Client: What is the target, and where does the binder sit?

Consultant: It is a Bacillota protein containing a MutS-like N-terminal domain, of the kind found in DNA mismatch repair. The modelled site spans strands and their neighbouring loops and helices. All structures and outcomes here are predictions, with no measured affinities behind them.

Client: The target sequence is: MSKLLIQYEELKKKNSKKIYIFKVGIFYNILNEDARLVSKEIGLKLTDLSPELIKCGFPLSALEKYTNLLSEHHIEFEVVSNPASSPQNTSYDNIIKEIQGLDLNNTTCKEAFDILYNIQQKIKNIQ

The starting antibody Fv is: VH: QVQLKESGPGLVAPSQSLSITCTVSGFSLTDRGVHWVRQPPGKGLEWLGIIFMEGDKEYDSALMSRLSISKDNSKSQVFLKMNSLQSTDTAMYYCASTINDFTNGLAYWGQGTLVTVSA VL: DVLMTQTPLSLPVSLGDQASISCRSSQILVDGDEFNGFEWYLQKPGQSPKLLIYKVSSRYSGVPDRFSGSGSGTDFTLKISGVEAEDLGVYYCFQSMYMPLTFGGGTQLEIK

In silico complex, binder last:
């Protein structure tokens, strides 16, 4: 099961009345049950991606257009950011690379503490 | 059977406008987006823009002030227009479409049309 | 814009050799699932580009098994096992995760 589909299922357990819109790649994506509802109500076309995944969606530039349409049809929605594609994820990956590059065999305890402290500050600044 | 074919002017003078028509068959323009790509002679591929099935557009950032993409769904035609041509706009121009409605992957390409901007 | 850096620029090989082409992106491209926006294209002399690989590792219809794609994050590789004469041309990587969409600079495969 894909990471996105897992996230979708967890959100639907929390509130099944909302539809969830995922920013992935160059599209906003609406999945499975949510996709069927949106397709029926506002006419977006369904696409089968795999045996267990159906979607509809729209280009990133059309967000305001389609969220306005959803509101006009009294459909509650939430736009969920795509963590894998965000600039914030790139910042975390740089920190991970920094950690992976440490040579603890040649690092004093004080140096290790200072490095960990600086890493904690970088993470706090990313949010 | 999916097909795309570009039709363009061939030779164009500097400072003039370029217009290219991409005619598609085997799919509906309401079902798939169409991309434009160019290739200057002896150089690499350069993505220019896309018109999505809903009619929304995205362009290369360096070219967006000069570039316009439009379509006519009923005629199965996509149009590329570029203003203020320079010699560096000399290239083979392609239109291309995806495997299916929302999957990226330019599976279908036109044969291309050469546009020469003579100084 | 996402910069796509291919290496090598030129790759001479003997028929039957394995070829390996690298592409690095300036941003993370892979979600690990159905929404991966990374592709490989081959352009033979005088022809339009052809899709080889999409979603990092999925071979497009009709592409021989000797082509395989792999990678994640910012590092991607195309491998050709047992290079054939018909594989000559320029290979391009392409990202479709972030606007504007961008190609790599190309890798010329030459058979000696």
């Amino acid at each position: 099961m894909s990471k996105l589909l897992i996230q979708y299922e967890e959100l639907k357990k929390k509130n099944s009345k909302k539809i969830y819109i995922f920013k992935v790649g160059i599209f906003y994506n609406i999945l499975n049950e949510d996709a069927r509802l949106v397709s029926k109500e506002i006419g977006l076309k369904l696409t089968d991606l795999s045996p267990e995944l159906i979607k509809c969606g729209f280009p990133l530039s059309a967000l305001e257009k389609y969220t306005n349409l959803l509101s006009e049809h009294h459909i509650e929605f939430e736009v969920v950011s795509n963590p894998a594609s965000s600039p914030q994820n790139t910042s975390y990956d740089n920190i991970i690379k920094e950690i992976q590059g440490l040579d603890l065999n040649n690092t004093t305890c004080k140096e290790a503490f200072d490095i960990l402290y600086n890493i904690q500050q970088k993470i706090k600044n990313i949010q | 059977q999916v097909q795309l074919k570009e039709s363009g002017p061939g030779l164009v003078a500097p400072s003039q406008s370029l217009s290219i028509t991409c005619t598609v068959s085997g799919f509906s323009l309401t079902d798939r987006g169409v991309h434009w790509v160019r290739q200057p002679p002896g150089k690499g591929l350069e993505w220019l823009g896309i018109i999505f099935m809903e009619g929304d557009k995205e362009y290369d950032s360096a070219l967006m002030s000069r570039l316009s993409i439009s379509k006519d769904n009923s005629k199965s035609q996509v149009f590329l227009k570029m203003n203020s041509l320079q010699s560096t706009d000399t290239a083979m121009y392609y239109c291309a479409s995806t495997i299916n409605d929302f999957t990226n992957g330019l599976a279908y390409w036109g044969q291309g049309t050469l546009v020469t901007v003579s100084a | 814009d996402v910069l796509m850096t291919q290496t090598p620029l030129s790759l001479p090989v003997s028929l039957g050799d394995q070829a390996s082409i690298s592409c690095r992106s300036s941003q993370i491209l892979v979600d690990g699932d159905e929404f991966n926006g990374f592709e490989w294209y081959l352009q033979k002399p005088g022809q339009s580009p052809k899709l080889l690989i999409y979603k990092v590792s999925s071979r497009y219809s009709g592409v021989p098994d000797r082509f395989s794609g792999s990678g994640s994050g910012t590092d991607f590789t195309l491998k050709i096992s047992g290079v054939e004469a018909e594989d000559l041309g320029v290979y391009y990587c392409f990202q479709s995760m972030y606007m504007p969409l961008t190609f790599g600079g190309g890798t010329q495969l030459e058979i000696k």

Consultant: Numbering is sequential along each chain. Binder residues carry HC or LC, for heavy or light chain; unlabelled residues are the target's. Each mutant is compared with the template, the best design so far.

Client: What happens with serine in place of HC Thr30 (CDR-H1) and histidine in place of LC Phe35 (CDR-L1)?

Consultant: The mutant is less likely to bind, by the model, and has no reliable pose. HC Thr30 makes no lasting contact, but LC Phe35 lies against Leu4, Val24, Asn29, Leu49, Leu53 and Lys55. Polar histidine may suit that largely greasy patch poorly.

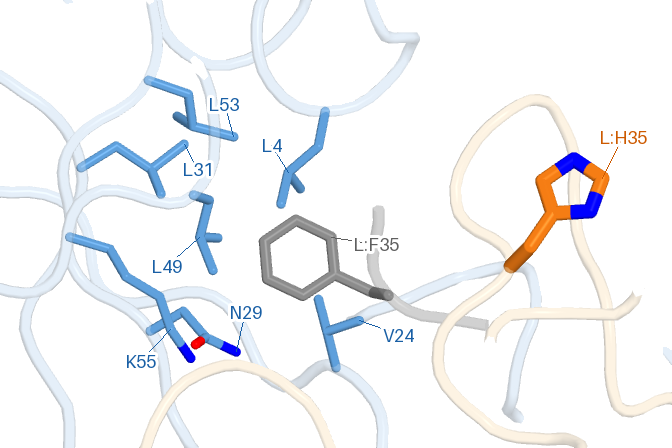
Histidine in place of LC Phe35, overlaid on the template pose near Leu4, Val24 and Leu49, with the old side chain gray, the new orange and the target blue. Each close-up shows one of several predicted models, with close polar atoms joined by dashes; some don't hold up in repeat predictions, and the text doesn't count them.

Client: And isoleucine in place of HC Phe52 (CDR-H2), with arginine in place of LC Glu34?

Consultant: A predicted loss, with placement uncertain. In the template, HC Phe52 covers Ile26, Phe27 and Pro59, and LC Glu34 rests on Leu53. Either removing the ring or reversing the charge could be responsible.

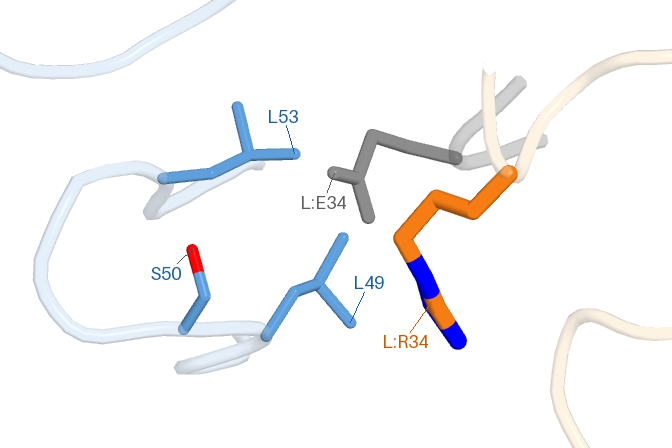
Arginine in place of LC Glu34, near Leu49, Ser50 and Leu53.

Client: What about tyrosine in place of HC Phe102 (CDR-H3) and arginine in place of LC Met97 (CDR-L3)?

Consultant: They leave the score about level. Tyrosine gives up phenylalanine's packing on Phe27, Thr47, Lys55 and Gly57, arginine only grazes methionine's partner Gly25, and the shifted binder loses the HC Asp31 salt bridge to Lys45. The contacts don't explain this tolerance.

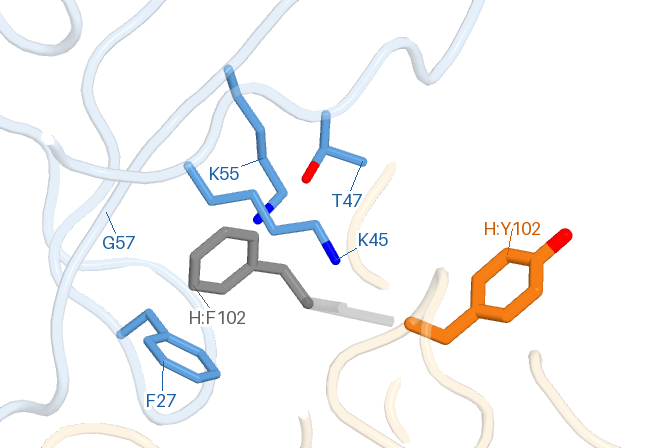
Tyrosine in place of HC Phe102, near Phe27, Thr47 and Lys55.

Client: Aspartate in place of both HC Glu54 and LC Ser96?

Consultant: That is inferior by the score, and no dependable pose emerges. A shorter acid may miss Tyr66, which HC Glu54 contacts, while LC Asp96 could put charge beside hydrophobic Ile26.

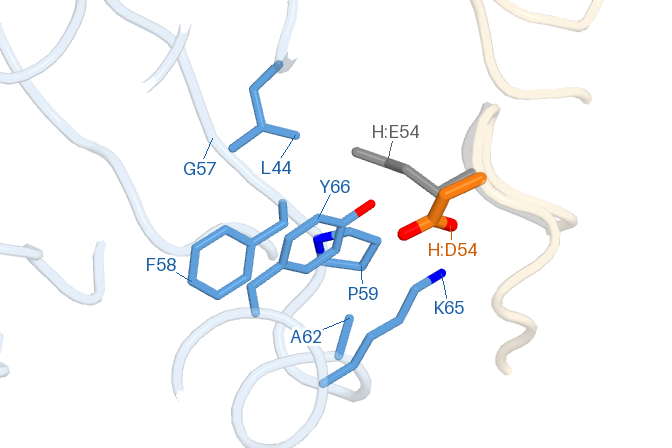
Aspartate in place of HC Glu54, overlaid on the template pose near Pro59 and Tyr66.

Client: How about tryptophan in place of HC Met53 and threonine in place of HC Lys57, both in CDR-H2?

Consultant: A large predicted gain, making this the template. Where methionine has no stable contact, tryptophan reaches Leu44 and Phe58; threonine drops lysine's faint touch on Ser61. The pose shifts, HC Asp56 hydrogen-bonds to Ser61, and HC Phe102 adds Cys56. Burying the broad ring plausibly helps, though neither mutation is isolated.

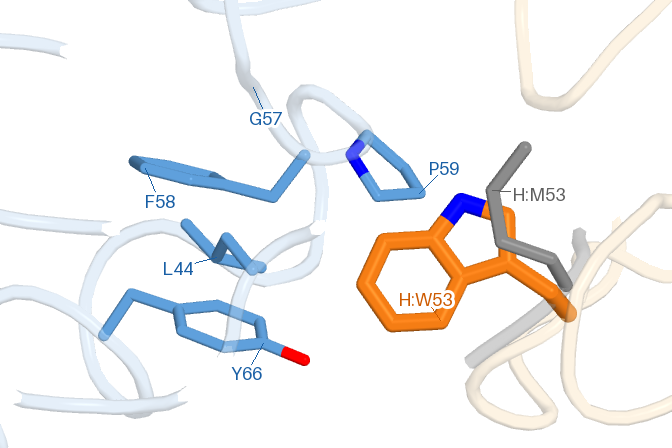
Tryptophan in place of HC Met53, near Leu44, Phe58 and Tyr66.

Client: Glycine in place of LC Asp31 and isoleucine in place of LC Phe35?

Consultant: No real predicted change, so the template stays. Glycine brushes Ser85, where aspartate holds nothing. Isoleucine keeps only Val24 and Asn29, so a smaller hydrophobe seems tolerable in this pairing.

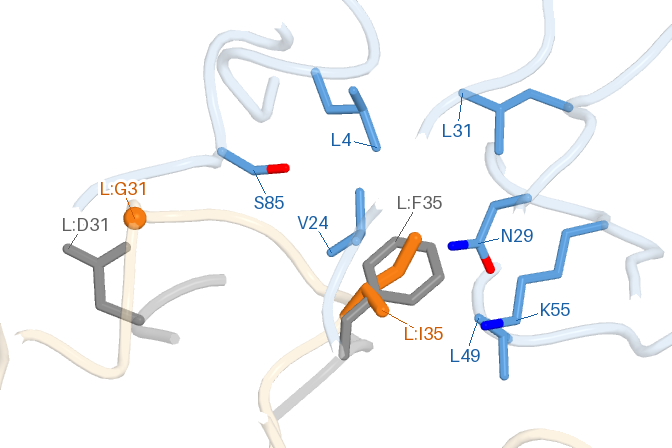
Isoleucine in place of LC Phe35 and glycine in place of LC Asp31, near Val24, Asn29 and Ser85.

Client: Lysine in place of HC Phe52, with asparagine in place of HC Thr103?

Consultant: By the model, this mutant is far less likely to bind, and its position is unresolved. HC Thr103 only skims Leu49, so the likelier cause is a charge replacing the ring against nonpolar Ile26, Phe27 and Pro59.

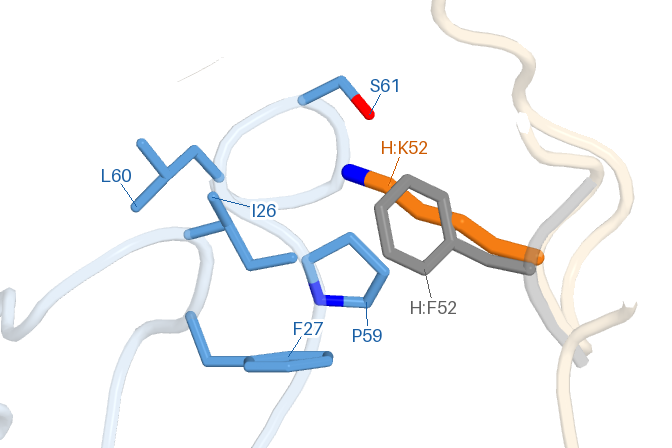
Lysine in place of HC Phe52, overlaid on the template pose near Ile26, Phe27 and Pro59.

Client: Arginine in place of HC Asn100 and tyrosine in place of HC Phe102?

Consultant: A predicted loss. Arginine, like asparagine, makes only glancing contact around Thr47. Tyrosine hydrogen-bonds with Lys55 and Gly57 but leaves Phe27, while HC Trp53 trades Leu44 for Phe27 and Pro59. The new bonds may not repay the disturbed packing.

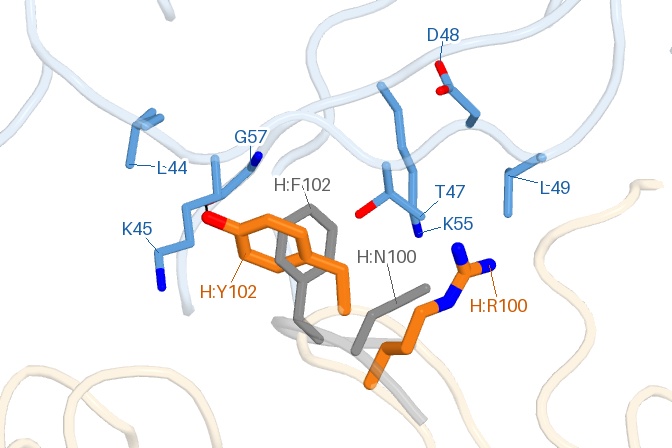
Tyrosine in place of HC Phe102 and arginine in place of HC Asn100, near Thr47, Lys55 and Gly57.

Client: Proline in place of HC Phe52, and leucine in place of LC Phe35?

Consultant: The pair is inferior by the score. Proline retains only Pro59, leucine misses Leu49 and Leu53, and the binder shifts. Shrinking both side chains probably leaves too much hydrophobic surface uncovered, despite new contacts elsewhere.

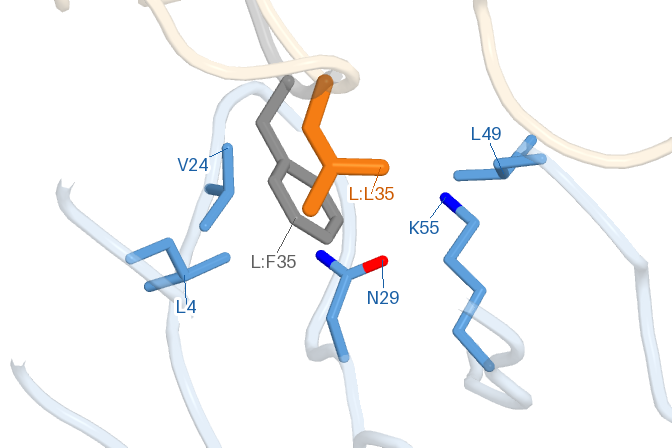
Leucine in place of LC Phe35, near Leu4, Val24 and Leu49, with the template overlaid on the new pose.

Client: Lysine in place of LC Asp31, and threonine in place of LC Ser96?

Consultant: The score is essentially unchanged. Neither charge at LC 31 engages the target here, and threonine, like serine, hardly reaches Ile26.

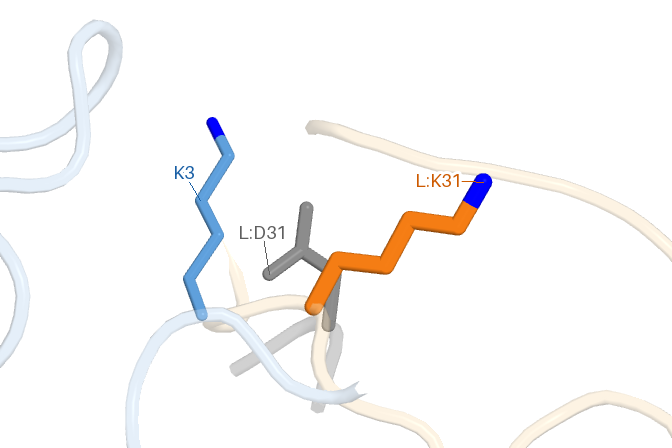
Lysine in place of LC Asp31, near Lys3.

Client: Glycine in place of HC Asp56, with alanine in place of LC Leu101?

Consultant: Binding is less likely, by the model. Glycine cannot keep the side-chain hydrogen bond to Ser61, alanine loses leucine's light touch on Ile26, and the HC Asp31 salt bridge to Lys45 disappears. Those polar links may help anchor the heavy chain.

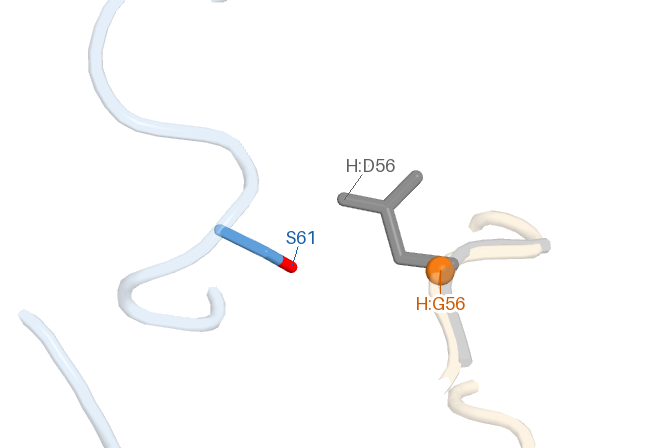
Glycine in place of HC Asp56, near Ser61, with the template overlaid on the new pose.

Client: Histidine in place of HC Asn100 and tryptophan in place of HC Phe102?

Consultant: A predicted tie. Histidine loses a marginal contact with Thr47. Despite a shifted pose, tryptophan preserves the packing on Phe27, Lys55, Cys56 and Gly57 and hydrogen-bonds to Thr47, suggesting room for a larger ring.

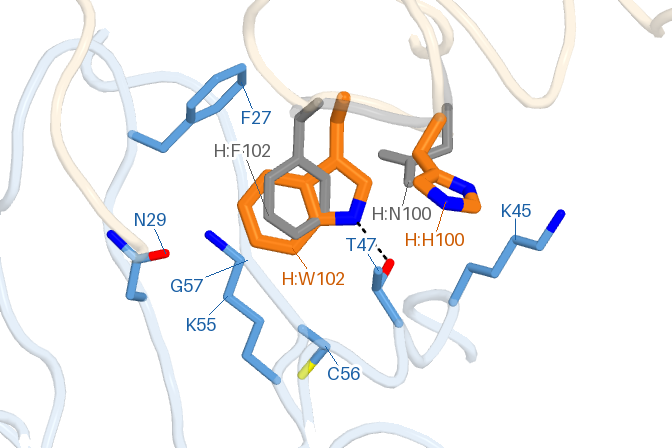
Tryptophan in place of HC Phe102 and histidine in place of HC Asn100, near Phe27 and Thr47, with the template overlaid on the new pose.

Client: Tyrosine in place of HC Phe52, and threonine in place of LC Tyr98?

Consultant: Roughly equal by the score. The new ring keeps Phe27 and Pro59, while LC Leu101 picks up the vacated Ile26. Either residue at LC 98 scarcely meets the target. Keeping HC 52 aromatic may be what counts.

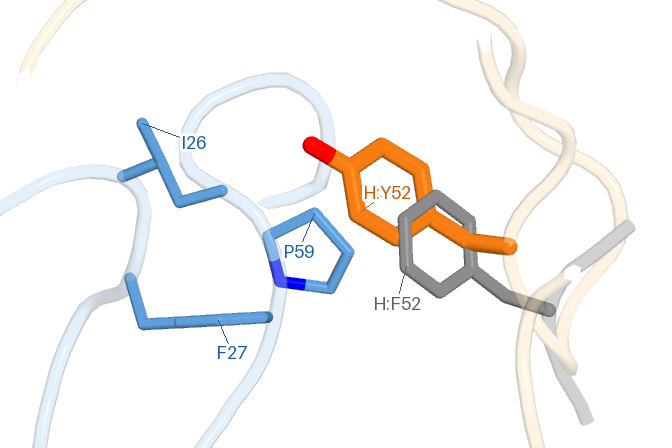
Tyrosine in place of HC Phe52, near Ile26, Phe27 and Pro59.

Client: Aspartate in place of HC Thr103, and tyrosine in place of LC Gly32?

Consultant: This mutant is far superior by the score and becomes the template. Aspartate, like threonine, only skims Leu49. As the pose shifts, tyrosine lies against Val24, Pro83, Ala84 and Ser85, surface that glycine leaves unused. That packing is the likelier contributor, although the mutations come together.

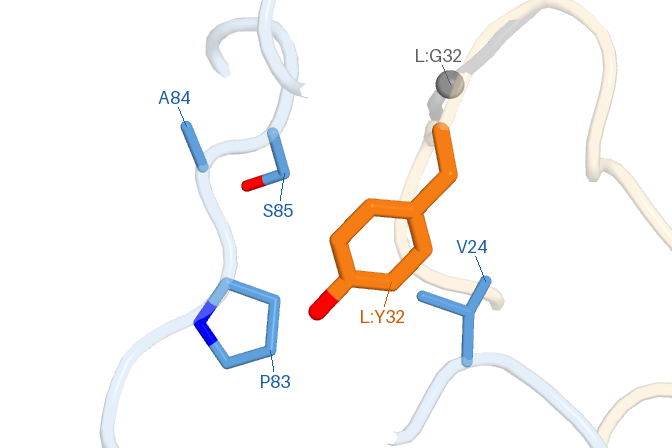
Tyrosine in place of LC Gly32, near Val24, Pro83, Ala84 and Ser85, with the previous template overlaid on the new pose.

Client: Tyrosine in place of HC Phe102, with glutamate in place of LC Asp31?

Consultant: A predicted loss. Tyrosine keeps the packing and adds hydrogen bonds to the Lys45 and Gly57 backbones, but the binder moves. LC Asp31 now has a backbone hydrogen bond with Ser86, which glutamate forfeits, possibly loosening CDR-L1.

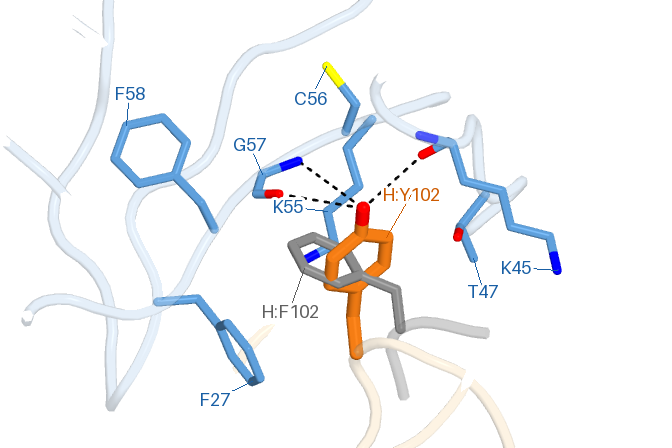
Tyrosine in place of HC Phe102, near Phe27, Lys45 and Gly57.

Client: And tyrosine in place of HC Phe102 with arginine in place of LC Met97, on this template?

Consultant: A large predicted loss. Tyrosine bonds to the Lys45 backbone but leaves Lys55 and Cys56, and arginine loosens the contact with Gly25. The shift also pulls LC Phe35 off Leu4 and Asn29, and LC Glu34 off Leu53. This pair is neutral in the starting design, so its cost seems to depend on the surrounding fit.

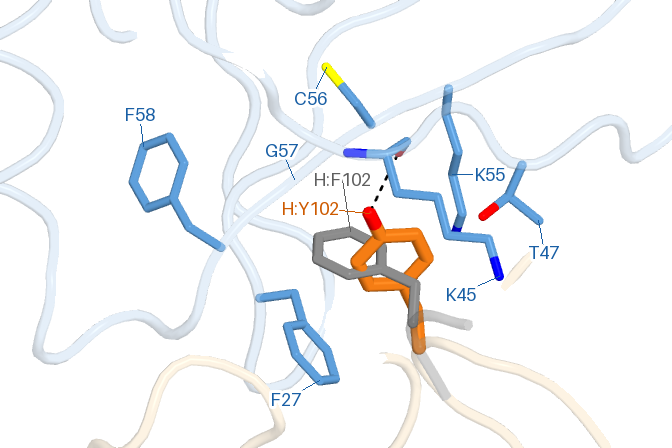
Tyrosine in place of HC Phe102, near Lys45, Lys55 and Cys56.

Client: Which design is best overall?

Consultant: The one carrying HC Trp53, HC Thr57, HC Asp103 and LC Tyr32, far superior to the start by the score and with a confidently modelled interface: VH: QVQLKESGPGLVAPSQSLSITCTVSGFSLTDRGVHWVRQPPGKGLEWLGIIFWEGDTEYDSALMSRLSISKDNSKSQVFLKMNSLQSTDTAMYYCASTINDFDNGLAYWGQGTLVTVSA VL: DVLMTQTPLSLPVSLGDQASISCRSSQILVDYDEFNGFEWYLQKPGQSPKLLIYKVSSRYSGVPDRFSGSGSGTDFTLKISGVEAEDLGVYYCFQSMYMPLTFGGGTQLEIK

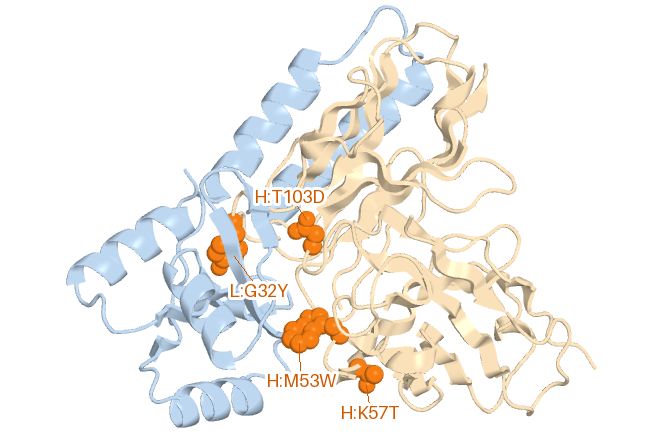
The final complex, target pale blue and binder pale orange, with changed side chains as orange spheres.

Client: So what does this target want?

Consultant: The predictions favor aromatic rings over its nonpolar patches: HC Phe52 or tyrosine on Phe27 and Pro59, HC Trp53 on Leu44 and Phe58, HC Phe102 or tryptophan on Phe27 and Lys55 to Gly57, and LC Tyr32 beside Pro83. LC 35 seems to need a hydrophobe, with phenylalanine covering the most surface.

Keep the polar links too: HC Asp31 and HC Asp101 with Lys45, HC Asp56 with Ser61, and LC Asp31 with Ser86. With the caution that every mutation has a partner, the predictions argue against nonaromatic residues at HC 52, histidine at LC 35, and tyrosine at HC 102, whose extra hydrogen bonds never accompany a predicted gain.